The target was a bacterial antitoxin of the HicB family, from a type II toxin-antitoxin system.

Target sequence: MMQYKGYAAEVEFDDSVGCLHGRVVNSGAYSIATFAATDVEGIRREFHRSIDEYLKSCEEDGIEPRRPFSGKLNVRLGPDLHQRVARSATESGLSLNSWIMQALEKSVSE

The site spanned strands and a helix. The strands and nearby loops presented V17, C19, H21, R23 and the stretch from Y30 to A36. The helix carried Y54 and S57 among the acidic E46, E53, E60 and D61, and was followed by a loop bearing I63 and R66. The starting design was a 68-residue minibinder that laid two helices across this surface.

Starting sequence: MKKLFKGLSKSFKEYLERQENAIEMFLDKAKNADPEAKEKLLALAKETMDSMLNFRKAIRNNAEEEYQ

A model of the two together, with the target as the first chain:
Amino acid sequence: MMQYKGYAAEVEFDDSVGCLHGRVVNSGAYSIATFAATDVEGIRREFHRSIDEYLKSCEEDGIEPRRPFSGKLNVRLGPDLHQRVARSATESGLSLNSWIMQALEKSVSE
Amino acid sequence: MKKLFKGLSKSFKEYLERQENAIEMFLDKAKNADPEAKEKLLALAKETMDSMLNFRKAIRNNAEEEYQ
């Protein structure tokens, strides 16, 4: 996955059409950019330029840009909850991160 | 007066042009793609169009708010 200025893009090679295509995946409800190229250097260039032009437009037009969701955040659980979550993860055969992700996924799906 | 033209920045036009070129490429490649690839390319084109429209709307709303 390519990253630039906090944005992440998924790139896929489509064998049937012989090109790479990509989209920004962490800008919220709408992708701020999609792009295509015939090689890796080209797709990287299109990604970088699309992000730069987007951000420059937001600055010039007074629009707050859609912030990238890095997938990383700091959460202060406190010692009691931390211990209980760690125990639950171990009992489930999951890493702490995987257990938390599963619990959050269930919560936001409801 | 200057604020009435805020939504037509050079950077916004360049951004739109790049996204329009991507849409054109997705639609062109979709013409001869197998069914699975065609569906993905058409979805990419639609996503790009929706994003451009939402961004244009945000610029228009900001310009109107700043004017008032």

Every structure and outcome here reflects a computed prediction of the interface rather than an experiment. Each round edited the running best and was compared with it. Edits always refer to the binder, and target residues are identified as such.

## Round 1

S11I/D50V/S51T/N54H made predicted binding much weaker than that of the starting design. The variant could not be placed reliably, so its contacts were unknown. In the first helix, S11 had hydrogen-bonded to target E60. In the second, S51 had bonded to the backbone of target S31, while N54 and, marginally, D50 had met target Y30. No single edit could be blamed.

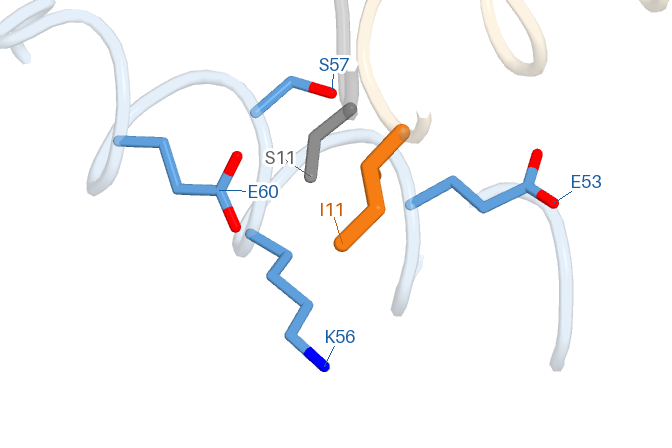
S11I beside target E53, K56, S57 and E60, with the old side chain in gray, the new one in orange and the target's residues in blue. Dashes in these pictures mark polar contacts in a single prediction; the description keeps to bonds found in a majority of the models.

## Round 2

With F12Q/E14A/F26L/T48I, predicted binding was far weaker, and no dependable pose emerged. F12 had only grazed the target, and E14 had sat near the like charge of target E53. F26, however, had rested against target H21, T34, F35 and A36, and T48 had hydrogen-bonded to target T34. Losing the aromatic ring and the hydroxyl may have undermined the hold on the strands.

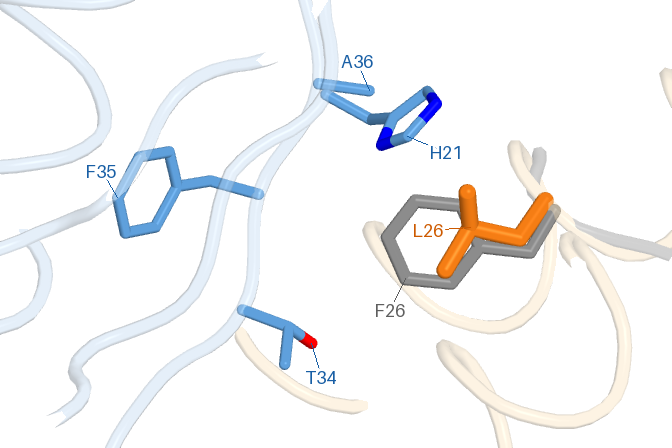
F26L near target H21, T34, F35 and A36, with the variant laid onto the earlier design's pose.

## Round 3

F12Q/N54E/A58K/N62K gave stronger predicted binding and became the running best. Where phenylalanine had made little contact, Q12 lay against target S57 and hydrogen-bonded to target D61, whose bond with binder S9 was lost. In the second helix, E54 stayed against target Y30. K58 reached target I63 despite the nearby positive charge of target R66, and K62 exchanged a backbone hydrogen bond for contact with target G62 as well as I63.

Lysine's long hydrocarbon stem can cover a nonpolar group while its charge stays in water. That may have helped, although the gain belonged to the edits as a set.

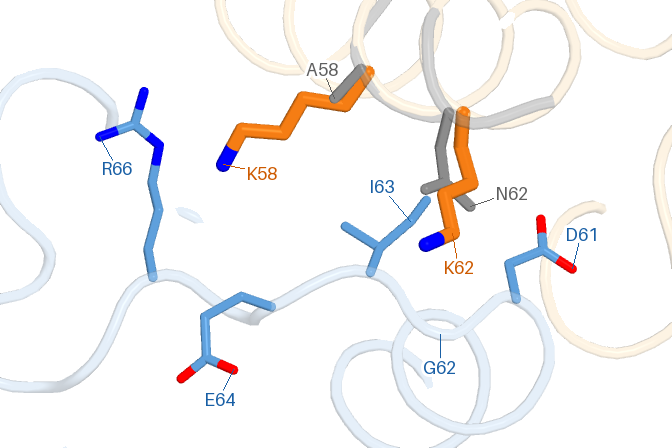
N62K and A58K beside target D61, G62, I63, E64 and R66.

## Round 4

Predicted binding became much stronger with S9K/S11I, and this variant took over as the running best. Both serines had hydrogen-bonded to target E60. K9, in the loop before the first helix, now bonded to that residue's backbone and formed a salt bridge with target D61. I11 lay against target E53, K56 and E60, and its backbone bonded to target S57.

The pair plausibly suited both aspects of this helix, its acidic tips and the nonpolar stems beneath them. S11I had also appeared in round 1, a reminder that an edit can share the fate of its companions.

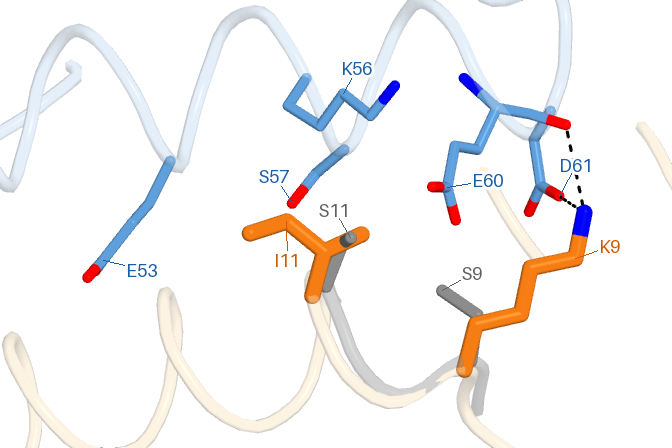
S11I and S9K against target E53, K56, S57, E60 and D61.

## Round 5

I11M/K29Y/L44E/K58E weakened predicted binding sharply. M11 lost contact with target E53, while Y29 kept the lysine's partners, target V17 and C19. In the second helix, L44 had nestled against target H21 and R23, but glutamate scarcely reached them. E58 formed a salt bridge with target R66 and left target I63. Lost nonpolar contact may have outweighed the new charge pair.

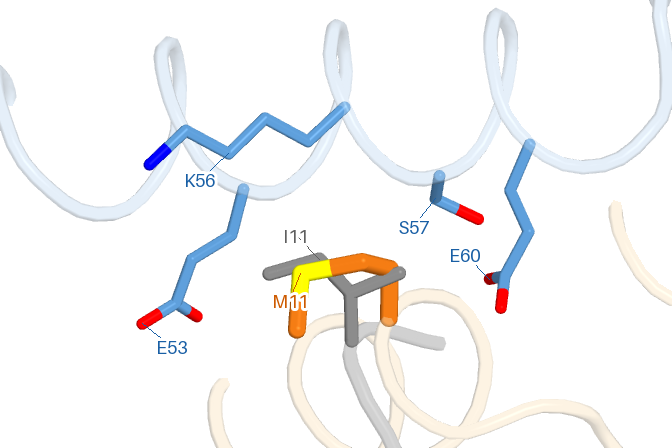
I11M beside target E53, K56, S57 and E60.

## Round 6

Q19E/L44I led to much weaker predicted binding, with no trustworthy placement. Q19, in the first helix, had touched target A33 and hydrogen-bonded to target S50 and the backbone of target T34. Glutamate has a similar shape but cannot donate hydrogen bonds when charged. Isoleucine branches closer to the backbone than leucine, which might have spoiled the fit against target H21 and R23. Either could have been responsible.

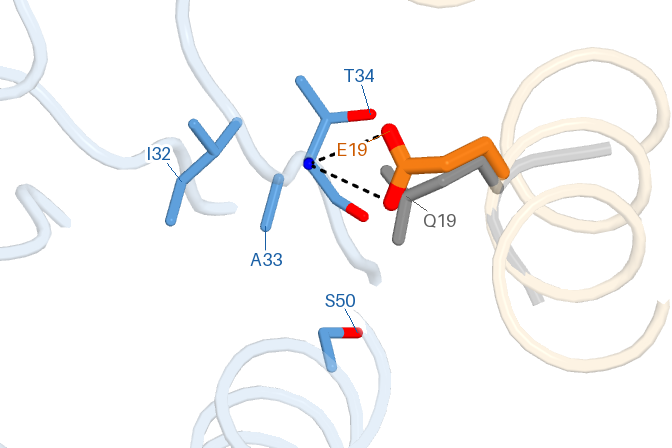
Q19E near target I32, A33, T34 and S50.

## Round 7

After K9S/R18E/K58R/K62R, predicted binding was far weaker, and the complex was too uncertain to inspect. R18, in the first helix, had formed salt bridges with target E46 and E53, so reversing its charge probably set acid against acid. Serine could not preserve K9's bridge to target D61 either. The arginines kept the charges of the lysines beside target I63, and their effect could not be separated.

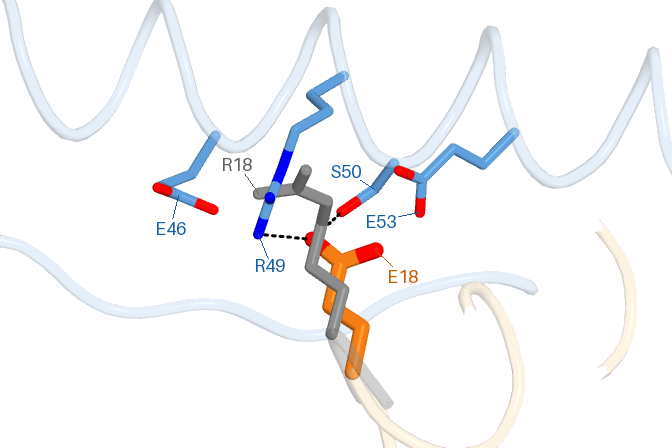
R18E among target E46, R49, S50 and E53.

## Round 8

The pair F55E/E66K produced much weaker predicted binding. F55, in the second helix, had rested on target Y54 and S57, whereas E55 lay against target Y30 and hydrogen-bonded to it. Binder I11 and Q12 also lost interactions with target S57. Position 66 went from a faint contact with target D61 to no lasting one. The likelier cause was the loss of the aromatic ring against the target helix.

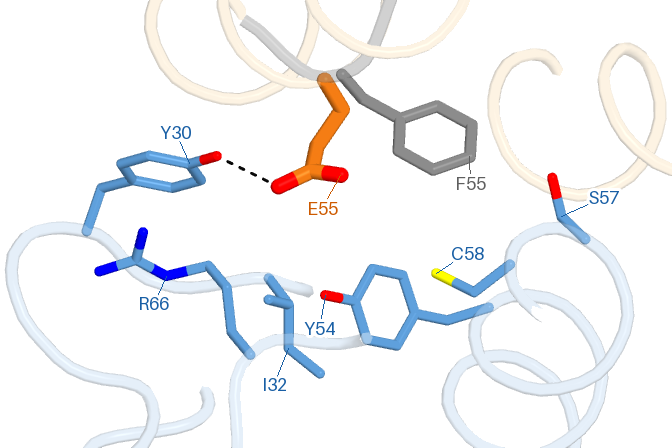
F55E with target Y30, I32, Y54, S57, C58 and R66.

## Round 9

Predicted binding was considerably weaker for D50I/I59A. Both positions lay in the second helix. I50 made fuller contact with target Y30 than aspartate had, but A59 only brushed target I63, against which isoleucine had fitted. Uncovering that hydrophobic side chain may have been costly, though removing the acid at position 50 could also have contributed.

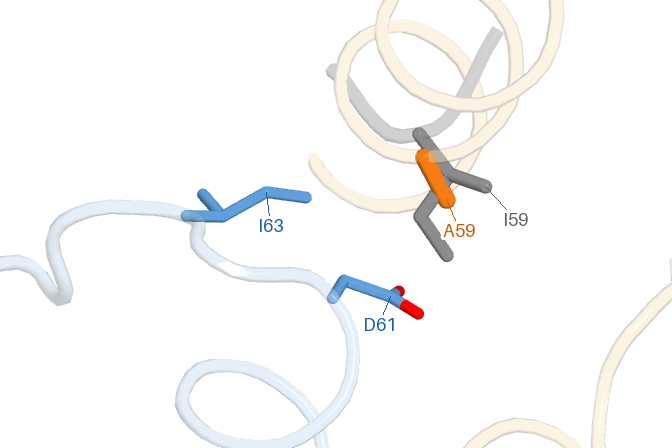
I59A beside target D61 and I63.

## Round 10

K29V/L44T/D50M/I59L also left predicted binding much weaker. V29 still met target V17 but no longer reached target C19. T44 kept target R23 and exchanged target H21 for T34, while binder F26 shifted from target F35 toward H21. M50 settled against target Y30, and L59 touched target D61 as well as I63. The shorter side chains at 29 and 44 may have covered the strands less well.

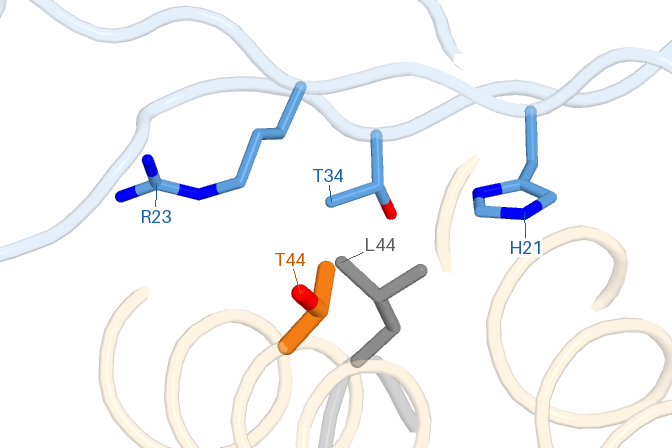
L44T near target H21, R23 and T34.

## Round 11

Combining S51T/I59A made predicted binding far weaker. T51 kept the hydrogen bond to the backbone of target S31, but leaned on target I32 instead of Y30. A59 again fell short of proper contact with target I63. Its recurrence in a large loss suggested that position 59 needed more bulk, although it was never changed alone.

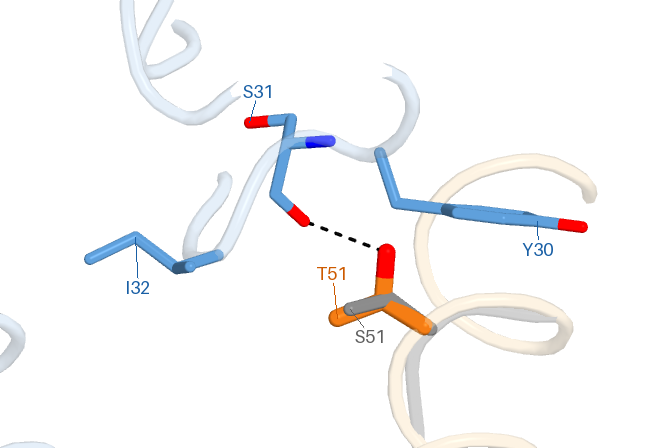
S51T beside target Y30, S31 and I32.

## Round 12

For K9S/E20L/D50V/E54H, predicted binding was markedly weaker. S9 hydrogen-bonded to target E60 but lacked the salt bridge to target D61. H54 stayed against target Y30 without the bridge that E54 made to target R66 in the running best. V50 gained contact with target Y30 as binder S51 lost it, and position 20 had no steady partner before or after. The missing charge pairs offered the simplest explanation.

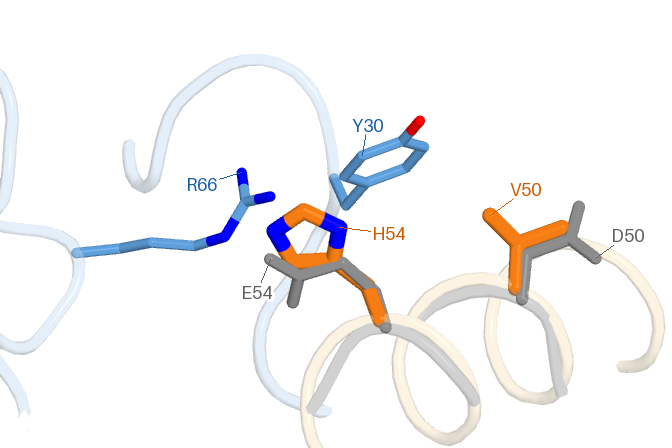
E54H and D50V near target Y30 and R66.

## Round 13

E14I/A37S left predicted binding essentially unchanged, and the edits were not kept. I14 replaced a like-charge encounter with nonpolar contact against target E53. At the start of the second helix, S37 hydrogen-bonded to target D14 and S16, where alanine had simply touched the former. Binder K62 lost contact with target G62. The contacts looked favorable overall, but exposed hydrogen bonds compete with water and may have added little.

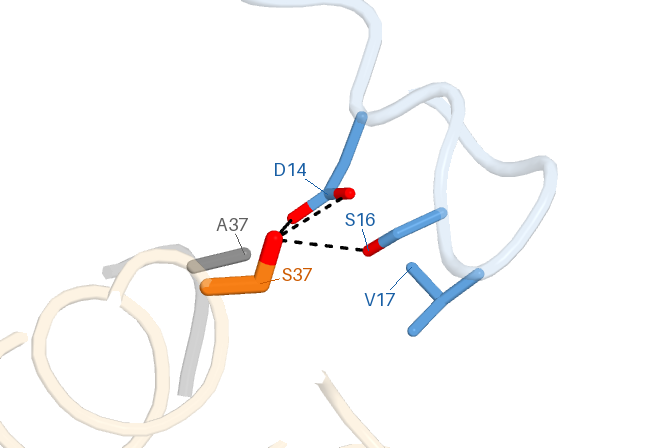
A37S beside target D14, S16 and V17.

## Round 14

Weaker predicted binding followed M25Y/S51T/K58I/I59V. Y25, in the first helix, added target C19 to methionine's contact with target A36. T51 again traded target Y30 for I32, while I58 and V59 both stayed against target I63. Elsewhere, some contacts were gained, but binder K29, L44 and E47 lost their close fit to target V17, R23 and S31, respectively. The binder may have sat less snugly on the strands.

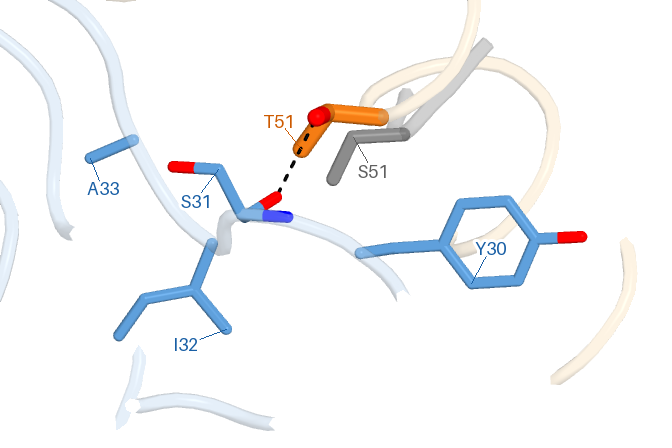
S51T with target Y30, S31, I32 and A33.

## Round 15

M25F/S51T was likewise predicted to bind more weakly. F25 reached target C19 and A36, T51 made the same shift toward target I32, and binder L44 again lost target R23. The resemblance to round 14 suggested that the ring at 25, the extra methyl at 51, or both disturbed the neighboring fit.

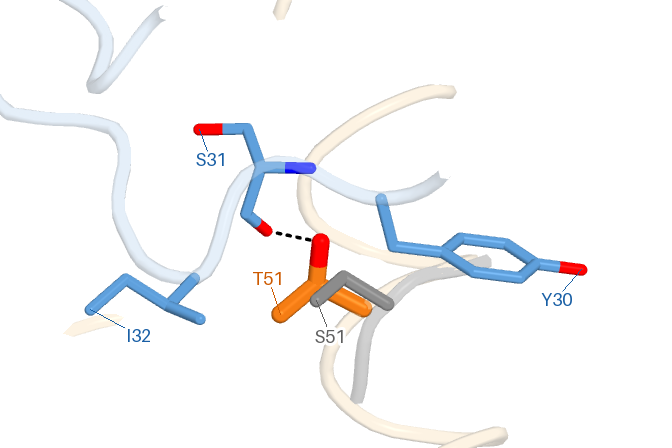
S51T against target Y30, S31 and I32.

## Round 16

I11S/E17K/A37K/E47R resulted in far weaker predicted binding and an unresolved pose. Serine removed the nonpolar bulk that I11 had laid on the target helix. E47, in the second helix, had formed a salt bridge with target R23, which arginine would be expected to repel. E17 had lacked a steady partner, and A37 had touched target D14. The changes at 11 and 47 were the more obvious suspects.

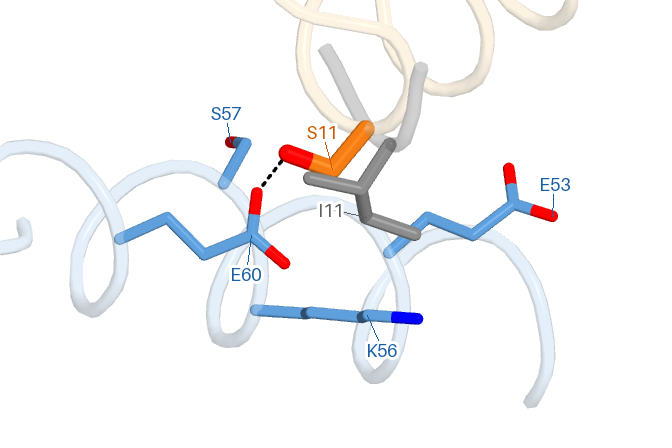
I11S near target E53, K56, S57 and E60.

## Round 17

Predicted binding was much weaker with K9N/Q19Y/D34E/S51W, and the model found no convincing arrangement. Asparagine removed the charge that had paired with target D61. D34, in the loop between the helices, had touched target S16 and bonded to it through its backbone. Q19 and S51 had both hydrogen-bonded to the target backbone, at T34 and S31, where large rings may not have fitted.

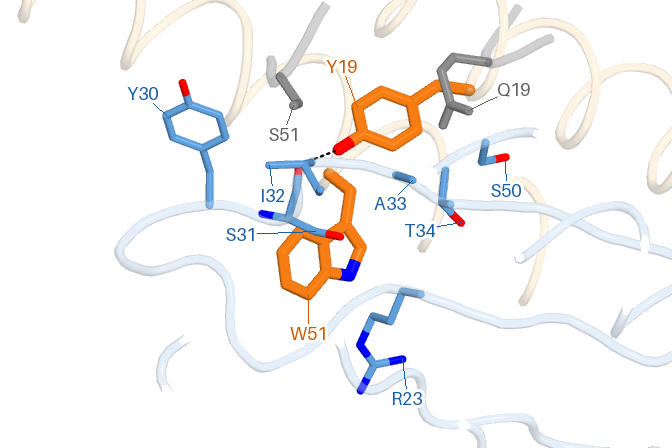
Q19Y and S51W among target R23, Y30, S31, I32, A33, T34 and S50.

## Round 18

Y15S/E54D made predicted binding substantially weaker, leaving the pose undetermined. Y15, in the first helix, had lain against target E53 and Y54 while hydrogen-bonding to the backbone of target I32. Serine probably could not span that distance. Aspartate kept the charge of E54 but may have been too short to reach target R66.

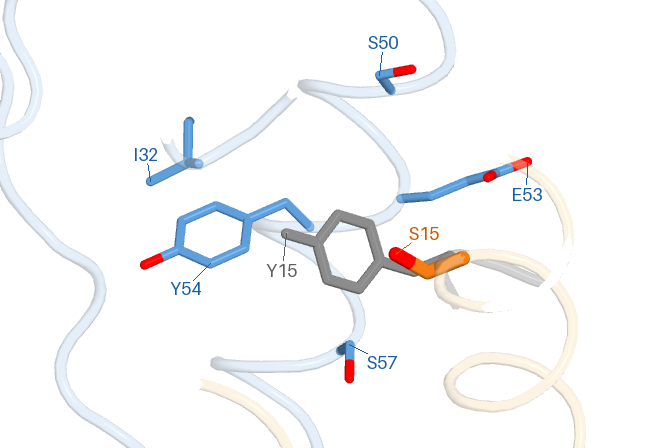
Y15S near target I32, S50, E53, Y54 and S57.

## What the target wants from a binder

The best design was the one from round 4, carrying S9K/S11I/F12Q/N54E/A58K/N62K. Its interface was modelled with confidence, and its predicted binding was much stronger than at the start.

Final sequence: MKKLFKGLKKIQKEYLERQENAIEMFLDKAKNADPEAKEKLLALAKETMDSMLEFRKKIRNKAEEEYQ

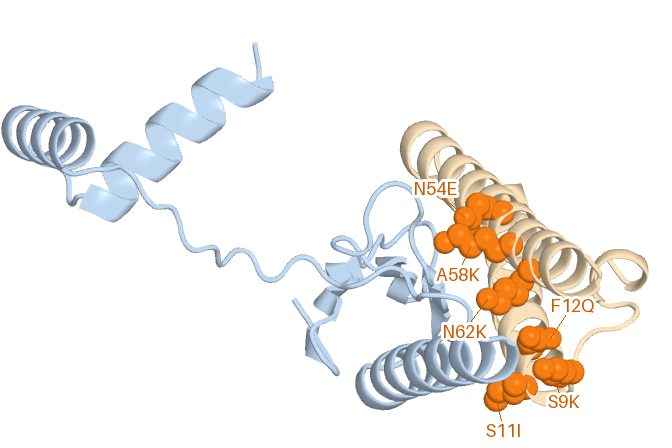
The whole final complex, with the target in pale blue, the binder in pale orange and the side chains that differ from the start as orange spheres.

Because edits always came in groups, preferences at single positions remained inferences. Along the target's acidic helix, the predictions favored positive charges at binder positions 9 and 18, isoleucine at 11, a hydrogen-bonding glutamine at 12, and aromatic rings at 15 and 55 against target Y54.

Across the strands and their loops, they favored keeping the binder's nonpolar M25, F26 and L44 and the long stem of K29, together with the hydrogen bonds of Q19, T48 and the small S51. Binder glutamates at 47 and 54 complemented target R23 and R66, while binder K58, I59 and K62 covered target I63.

The predictions disfavored sets that removed or reversed those paired charges, shrank the nonpolar anchors, or enlarged positions 25 and 51. Hydrophobic replacements for binder D50 appeared only in variants predicted to bind more weakly, even when they added contact with target Y30. New contacts seldom seemed to compensate for disturbing the existing ones.